User: How does a nanobody grip a site that mixes greasy aromatic rings with polar loop backbone and scattered charges? My target is L-dopachrome isomerase.

Target sequence: MPVIHTHVSTPLSAEQRERIKTAYGQAITAVPGKSEGWLMCPFESDMPIYFAGDDSKPAAYVEVNVFGSDVPRSAWEQLTQSIMKALNEELGIPNDRTYIRYTATTDWGWNGSNF

Starting nanobody: EVQLQASGGGFVQPGGSLRLSCAASGSILSFDAIGWFRQAPGKEREFVSAIIGPSDTKSYYADSVKGRFTISRDNSKNTVYLQMNSLRAEDTATYYCAPALNFGSVSGYDYWGQGTQVTVSS

The two are predicted to dock like this:
């Protein structure tokens, strides 16, 4: 059960959002046992983002949260490549102005109760 | 790649019971959901049951098997079980275990393994 929560300082059209969502659905399979079928992709656009005190250039903050433990570091590395590629290609966001935070936890609720 | 292998099928009379096992080549805790699916000759593969997450508390069943089949897991053995009771002729199929990629859906895995044959003979 993965979440890729995307915060960007740029506008985000419905077409750009759809293409990024599709790229995320493919990318999440790098995490063992994860699929688009359980993936949630929240998007927040037009957000003021200061990086090094500067908001004059596009920036992104992405949170990747997964249900589980012991996620291989190589899975996170593949996700970084895929996510940053999608945000750069669709929105022009430089890789050096993109942070991705990774978290795995077994503290997860779904369908009326916790796991 | 972690593979799932079904076993424990056999021949049984109507009203009988079988317990199927789904063994993982690695940790089953890495899967969001593990499901049982079945395919009868000349029919499409169909959903039977799924267990979502690391315990038995979120277990789901196709309407045709509710009250007769029970899915469970033993994380220490990396195994998911399907206890099949009150078996009927229409339960005759090859049974597969695979990641349940959607709630209640057939898995999108490219490799299903050989499955295990369950034959309920009247």
């Amino acid at each position: 059960m993965p979440v890729i929560h995307t915060h960007v300082s740029t506008p985000l059209s419905a077409e750009q959002r759809e293409r990024i969502k599709t790229a995320y659905g493919q990318a999440i399979t790098a995490v063992p046992g994860k699929s688009e079928g359980w993936l949630m992709c929240p998007f927040e656009s037009d957000m003021p983002i200061y990086f090094a005190g500067d908001d004059s250039k596009p920036a992104a903050y992405v949170e990747v949260n997964v249900f589980g433990s012991d996620v291989p570091r190589s899975a996170w590395e593949q996700l970084t490549q895929s996510i940053m590629k999608a945000l750069n290609e669709e929105l022009g966001i430089p890789n050096d102005r993109t942070y991705i935070r990774y978290t795995a936890t077994t503290d997860w609720g779904w369908n009326g109760s916790n796991f | 790649e972690v593979q799932l292998q079904a076993s424990g099928g056999g021949f049984v009379q109507p009203g009988g019971s079988l317990r199927l096992s789904c063994a993982a080549s690695g940790s089953i805790l890495s899967f969001d959901a593990i499901g049982w699916f079945r395919q009868a000759p000349g029919k499409e593969r169909e959903f039977v049951s799924a267990i979502i997450g690391p315990s038995d508390t979120k277990s789901y069943y196709a309407d045709s098997v509710k009250g007769r089949f029970t899915i469970s897991r033993d994380n220490s053995k990396n195994t998911v079980y399907l206890q099949m009771n009150s078996l009927r002729a229409e339960d005759t199929a090859t049974y597969y275990c695979a990641p349940a990629l959607n709630f209640g859906s057939v898995s999108g895995y490219d490799y299903w393994g050989q499955g295990t044959q369950v034959t309920v003979s009247s």

Reply: It has to cover the rings while giving buried polar groups a partner. Initially, binder A33, I52 and F103 lie against target W38, with I52 also reaching target W110 and F115. Binder D32 forms a salt bridge with target K34. All structures and binding outcomes here are computed, not measured. Numbering runs sequentially along each chain, without an antibody scheme.

User: Is the first trial, L29A with L101T, good or bad for binding?

Reply: Good, by prediction, so it becomes the current lead. Binder position 29 in CDR1 has no lasting contact either way, and position 101 in CDR3 gives up a faint touch on target S35, G37 and W38. The gain may be indirect: binder D56 replaces P54 against target F115, and binder N102 reaches target W110.

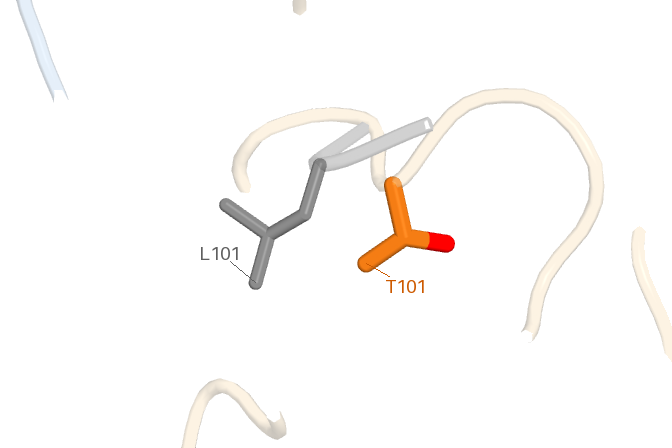
L101T, with old side chain gray and new orange; target residues, blue in close-ups, are too distant to appear here. These views use one predicted model apiece and draw its polar contacts as dashes; a bond that most other predictions lack is treated as absent in the text.

User: What would you expect G53N, K58M and V106L to do?

Reply: They are predicted to weaken binding greatly, so they are dropped. No reliable pose emerges. In CDR2, G53 grazed target F67 and F115, while K58 hydrogen-bonded to target W110 and S113; binder V106 had no stable contact. Asparagine may crowd the space by the rings, but the edits cannot be separated.

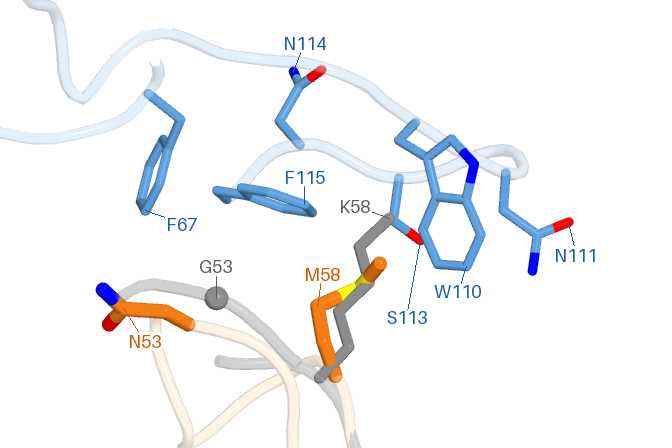
K58M and G53N with target F67, W110, S113 and F115.

User: Would you anticipate a drop in predicted binding with I52V, A100V and F103P?

Reply: No, better binding is predicted, and this becomes the current lead. The smaller V52 keeps target W38, W110 and F115. In CDR3, V100's backbone hydrogen-bonds to target W38, which alanine only brushed in the previous lead, and P103 rests against that ring where phenylalanine had lost contact. Binder T101 gains a backbone bond to target S35, though N102 leaves target W110. Valine and proline may steady the loop by restricting its backbone.

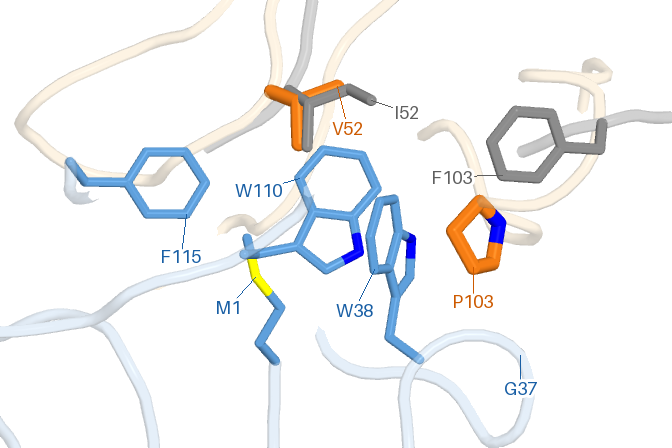
I52V and F103P with target W38, W110 and F115.

User: Do G53A and N102G strengthen binding?

Reply: No, predicted binding gets far weaker, and the current lead stays. The variant cannot be placed with confidence. Binder G53 sat lightly against target M1, F67 and F115, and binder N102 skimmed target G37 and W38. Even a methyl group may be too much at 53, although this pair does not isolate it.

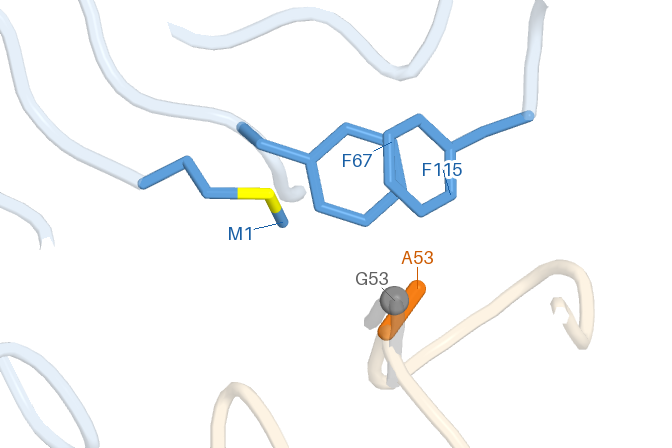
G53A with target M1, F67 and F115.

User: Good or bad: F31N with G53D?

Reply: Very bad in the prediction, with no dependable pose, so neither is kept. Binder F31 covered target P32 and G33, a job less suited to a small polar amide. Aspartate at 53 would put both bulk and charge beside target F67 and F115. Either could contribute.

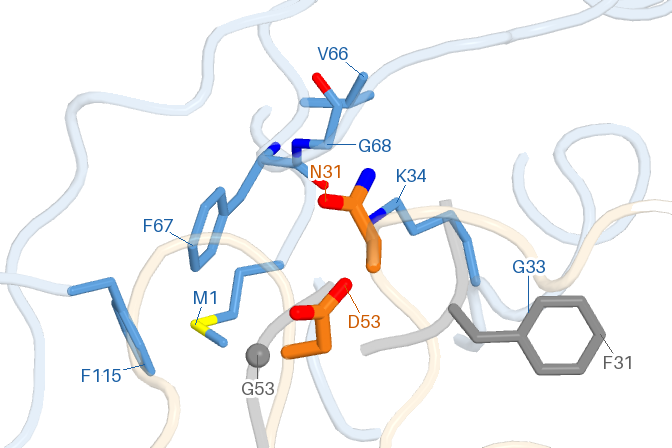
F31N and G53D, overlaid on the earlier pose, with target M1, G33, F67 and F115.

User: What should S30Y, F31L and A33Y do to binding?

Reply: They are expected to weaken it sharply, and the current lead stands. These CDR1 residues fitted closely: S30 hydrogen-bonded to the backbone of target P32 and, through its own backbone, to target K34. F31 covered target P32 and G33, and A33 met target W38. Tyrosines may not fit where such small residues sat, but there is no trustworthy pose to check.

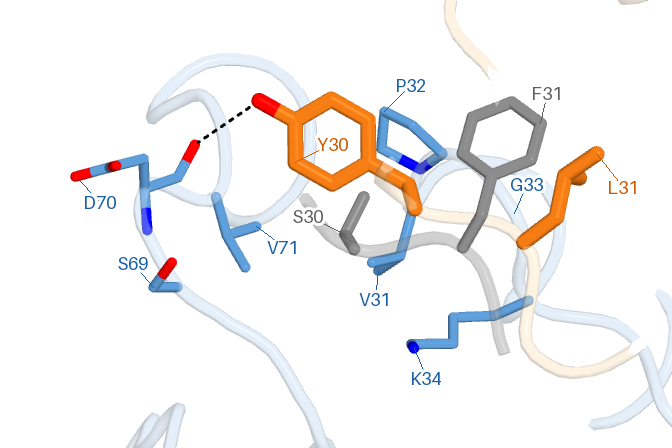
S30Y and F31L with target P32, G33 and K34.

User: Would you expect S27E, T101L and N102F to bind less well than the current lead?

Reply: Yes, weaker binding is predicted, so they are discarded. Binder F102 settles against target G37, but L101 lacks threonine's backbone bond to target S35, and E27 loses serine's faint contact with target D70, perhaps through charge repulsion. Binder S30's hydrogen bonds go too. The added greasy surface apparently fails to repay these losses.

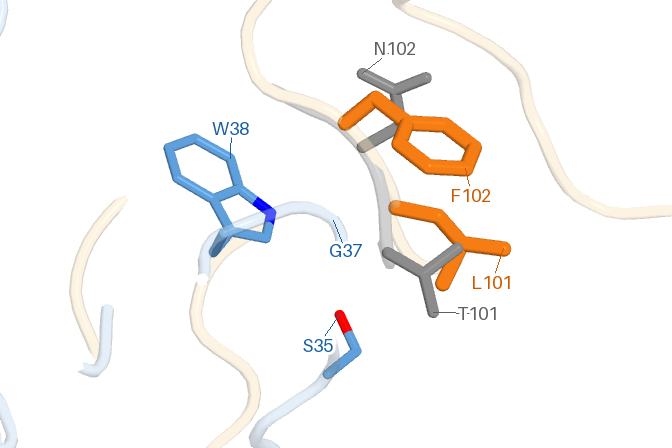
T101L and N102F with target S35, G37 and W38.

User: Does N102Q with P103K strengthen binding?

Reply: No, modelled binding gets weaker, and the current lead is unchanged. Binder Q102 gains a backbone bond with target G37 and reaches target W38 and W110. However, flexible, charged K103 abandons proline's contact with target W38, and binder A29, S30 and F31 all lose contacts. Local gains can evidently accompany a poorer overall fit.

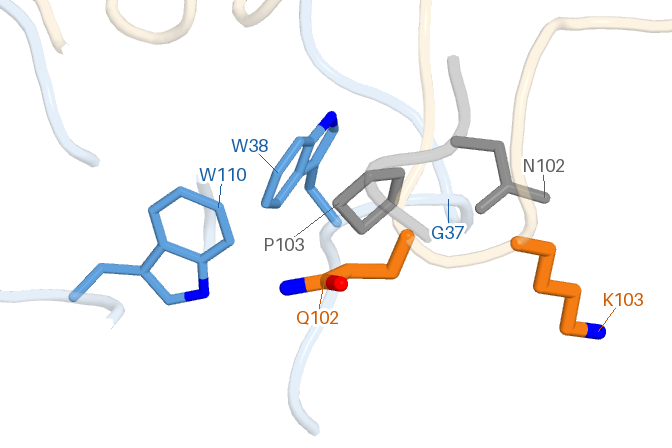
N102Q and P103K with target G37, W38 and W110.

User: Are A29S and P54G good or bad?

Reply: Neither, by prediction, so the current lead remains. Binder S29 keeps alanine's backbone bond with target S69 and adds a hydrogen bond to target D70. Binder G54 only grazes target F67, whereas proline lay against F67 and G68. The effects may cancel, or both may be small.

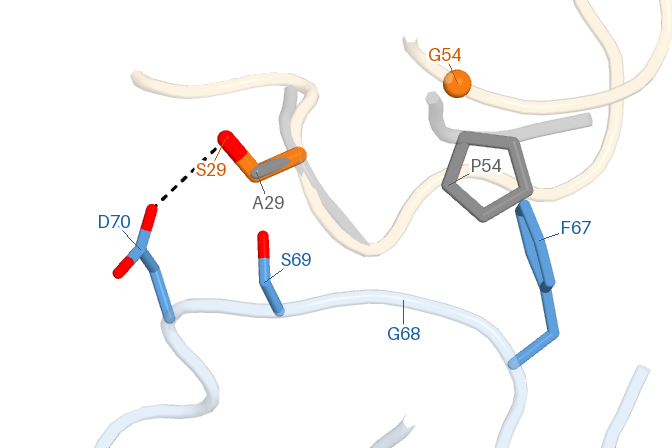
A29S and P54G with target F67, G68, S69 and D70.

User: What do you expect from D32Q, D56P and P103V?

Reply: Much weaker binding is predicted, with no credible pose, so they are set aside. Binder D32 paired with target K34 and hydrogen-bonded to the backbone of target M1; neutral glutamine cannot make that salt bridge. That is a plausible cause, but proline could also distort CDR2 where D56 met target F115, and valine replaces the proline against target W38.

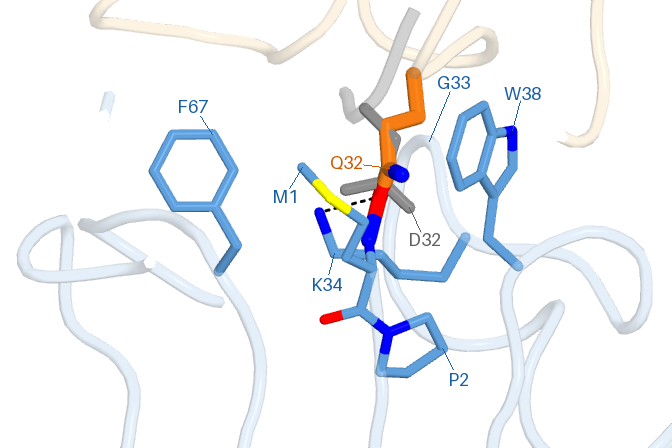
D32Q with target M1, K34 and W38.

User: Would you anticipate a loss of predicted binding from F31V and P54W?

Reply: Yes, a loss is expected, and neither carries forward. The shorter binder V31 keeps target G33 but no longer reaches P32. Binder W54 keeps target F67 and trades G68 for target T106. The big ring finds room, yet seemingly does not make up for the contacts lost.

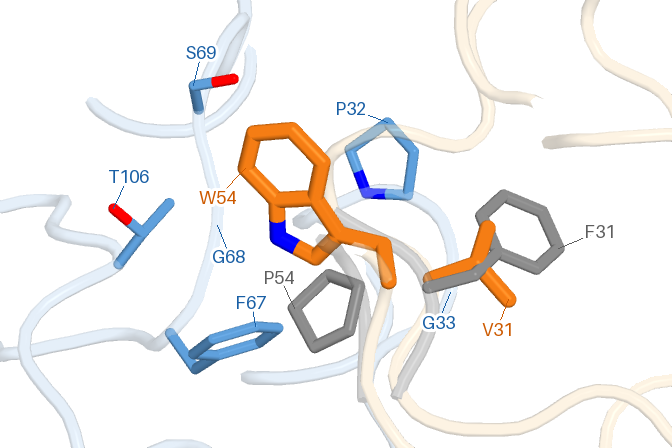
P54W and F31V with target P32, G33, F67, G68 and T106.

User: Do G53V and V100A strengthen binding?

Reply: No, computed binding gets far weaker, so the current lead holds. No convincing pose is found. Binder V100 bonded to target W38 through its backbone, which alanine also managed in the starting design. Suspicion therefore falls on the branched side chain at 53, beside target M1, F67 and F115. Every replacement of that glycine has accompanied a collapse, though always with other edits.

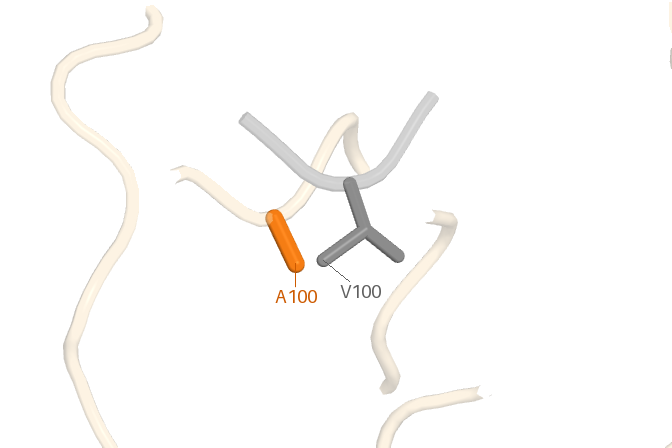
V100A, with no target residue near enough to be drawn.

User: Good or bad for binding: A29L with D56T?

Reply: Predicted to be bad, so both are dropped. Binder T56 touches target F115 just as aspartate did. Binder L29, however, loses alanine's contacts with target S69 and D70, while binder S30 and F31 lose target P32. Leucine's bulk probably pushes CDR1 out of place.

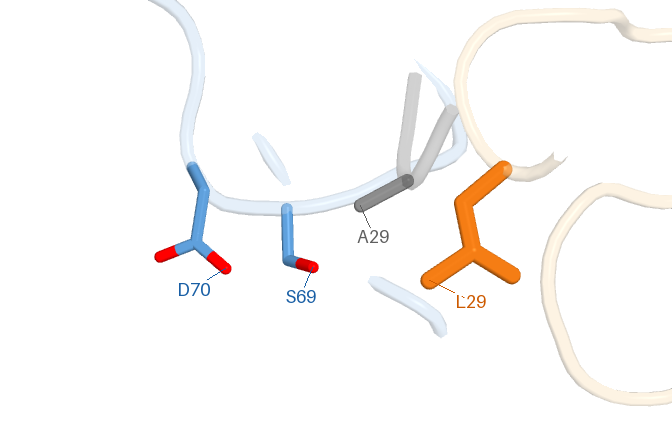
A29L with target S69 and D70.

User: What effect would you expect from S30E and V52M?

Reply: A severe weakening is predicted, which leaves the current lead in place. The model offers no reliable pose. Glutamate is longer than binder S30 and cannot donate its hydrogen bond to the backbone of target P32. Methionine may fit poorly where compact V52 nestled among target W38, W110 and F115. Either could be responsible.

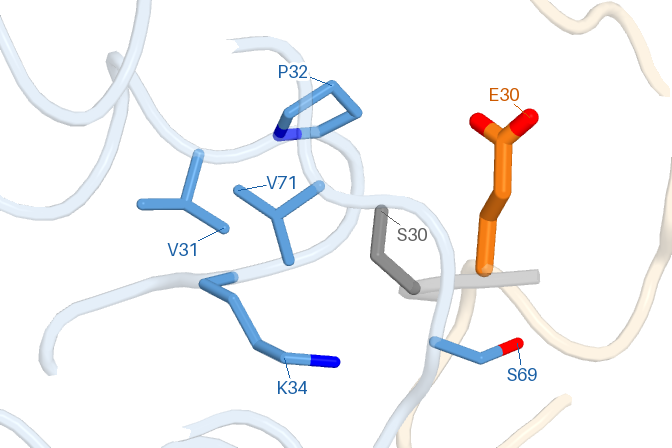
S30E with target P32, K34 and S69.

User: Would you expect the variant with P54G and K58L to bind less well?

Reply: No, better binding is expected, making this the current lead. Binder L58 gives up lysine's hydrogen bonds to target W110 and S113 but lies against target S113 and F115, and binder P103 now reaches W110. Binder G54 again only brushes target F67. Since P54G appeared in a neutral pair earlier, leucine is the likelier contributor, perhaps because it spares the cost of burying a charge beside the rings.

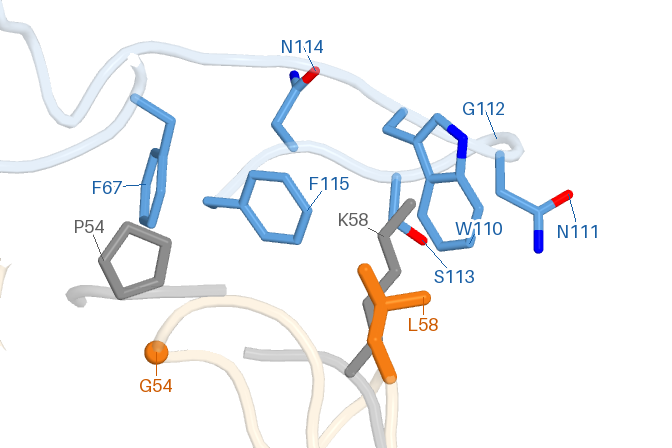
K58L and P54G with target F67, W110, S113 and F115.

User: Does T57G with N102G strengthen binding?

Reply: Yes, it is predicted to, and both join the current lead. The contacts do not explain why. Binder position 57 swaps a faint touch on target S113 for one on F115, and position 102 goes from resting against target G37 to skimming G37 and W38. Glycines may let the loops relax. N102G's presence here also points toward G53A as the trouble in their earlier pairing.

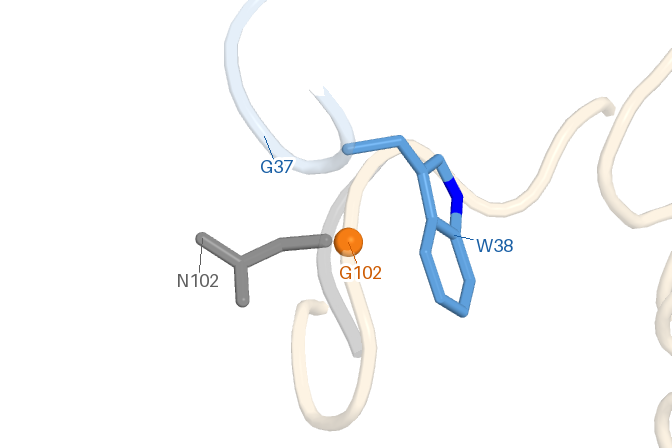
N102G with target G37 and W38.

User: Which design is best overall, and what does this target want?

Reply: That last lead, which carries L29A, I52V, P54G, T57G, K58L, A100V, L101T, N102G and F103P. Its predicted binding is far better than the start's, with moderate confidence in the interface.

Final nanobody: EVQLQASGGGFVQPGGSLRLSCAASGSIASFDAIGWFRQAPGKEREFVSAIVGGSDGLSYYADSVKGRFTISRDNSKNTVYLQMNSLRAEDTATYYCAPVTGPGSVSGYDYWGQGTQVTVSS

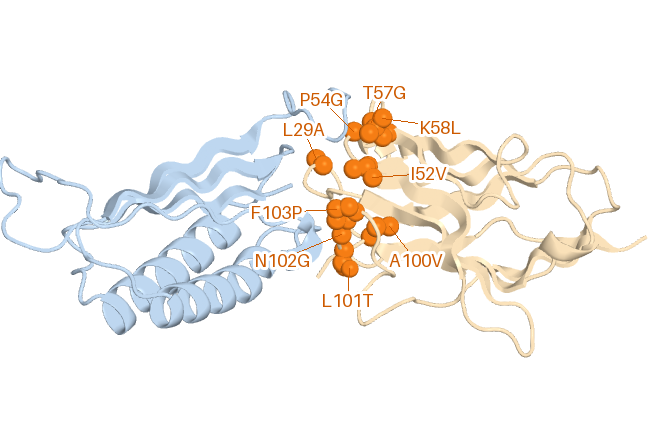
The final complex, with target pale blue, binder pale orange and side chains that differ from the start as orange spheres.

The predictions favor compact nonpolar side chains around target W38, W110 and F115, supplied by binder A33, V52, L58 and P103. Binder Y60 adds a ring against target W110 and a hydrogen bond to N111.

Along the target's loops, they favor alanine or serine at binder 29 beside target S69 and D70, a small hydrogen-bond donor at 30, phenylalanine at 31 over target P32 and G33, and aspartate at 32 for target M1 and K34. Binder V100 and T101 contribute backbone bonds to target W38 and S35, while glycine is accepted at binder 54, 57 and 102.

Because the edits came in groups, these preferences are inferences. The predictions argue against any side chain at binder 53, extra bulk at 29, 30 or 33, a neutral residue at 32, and a long charged one at 103.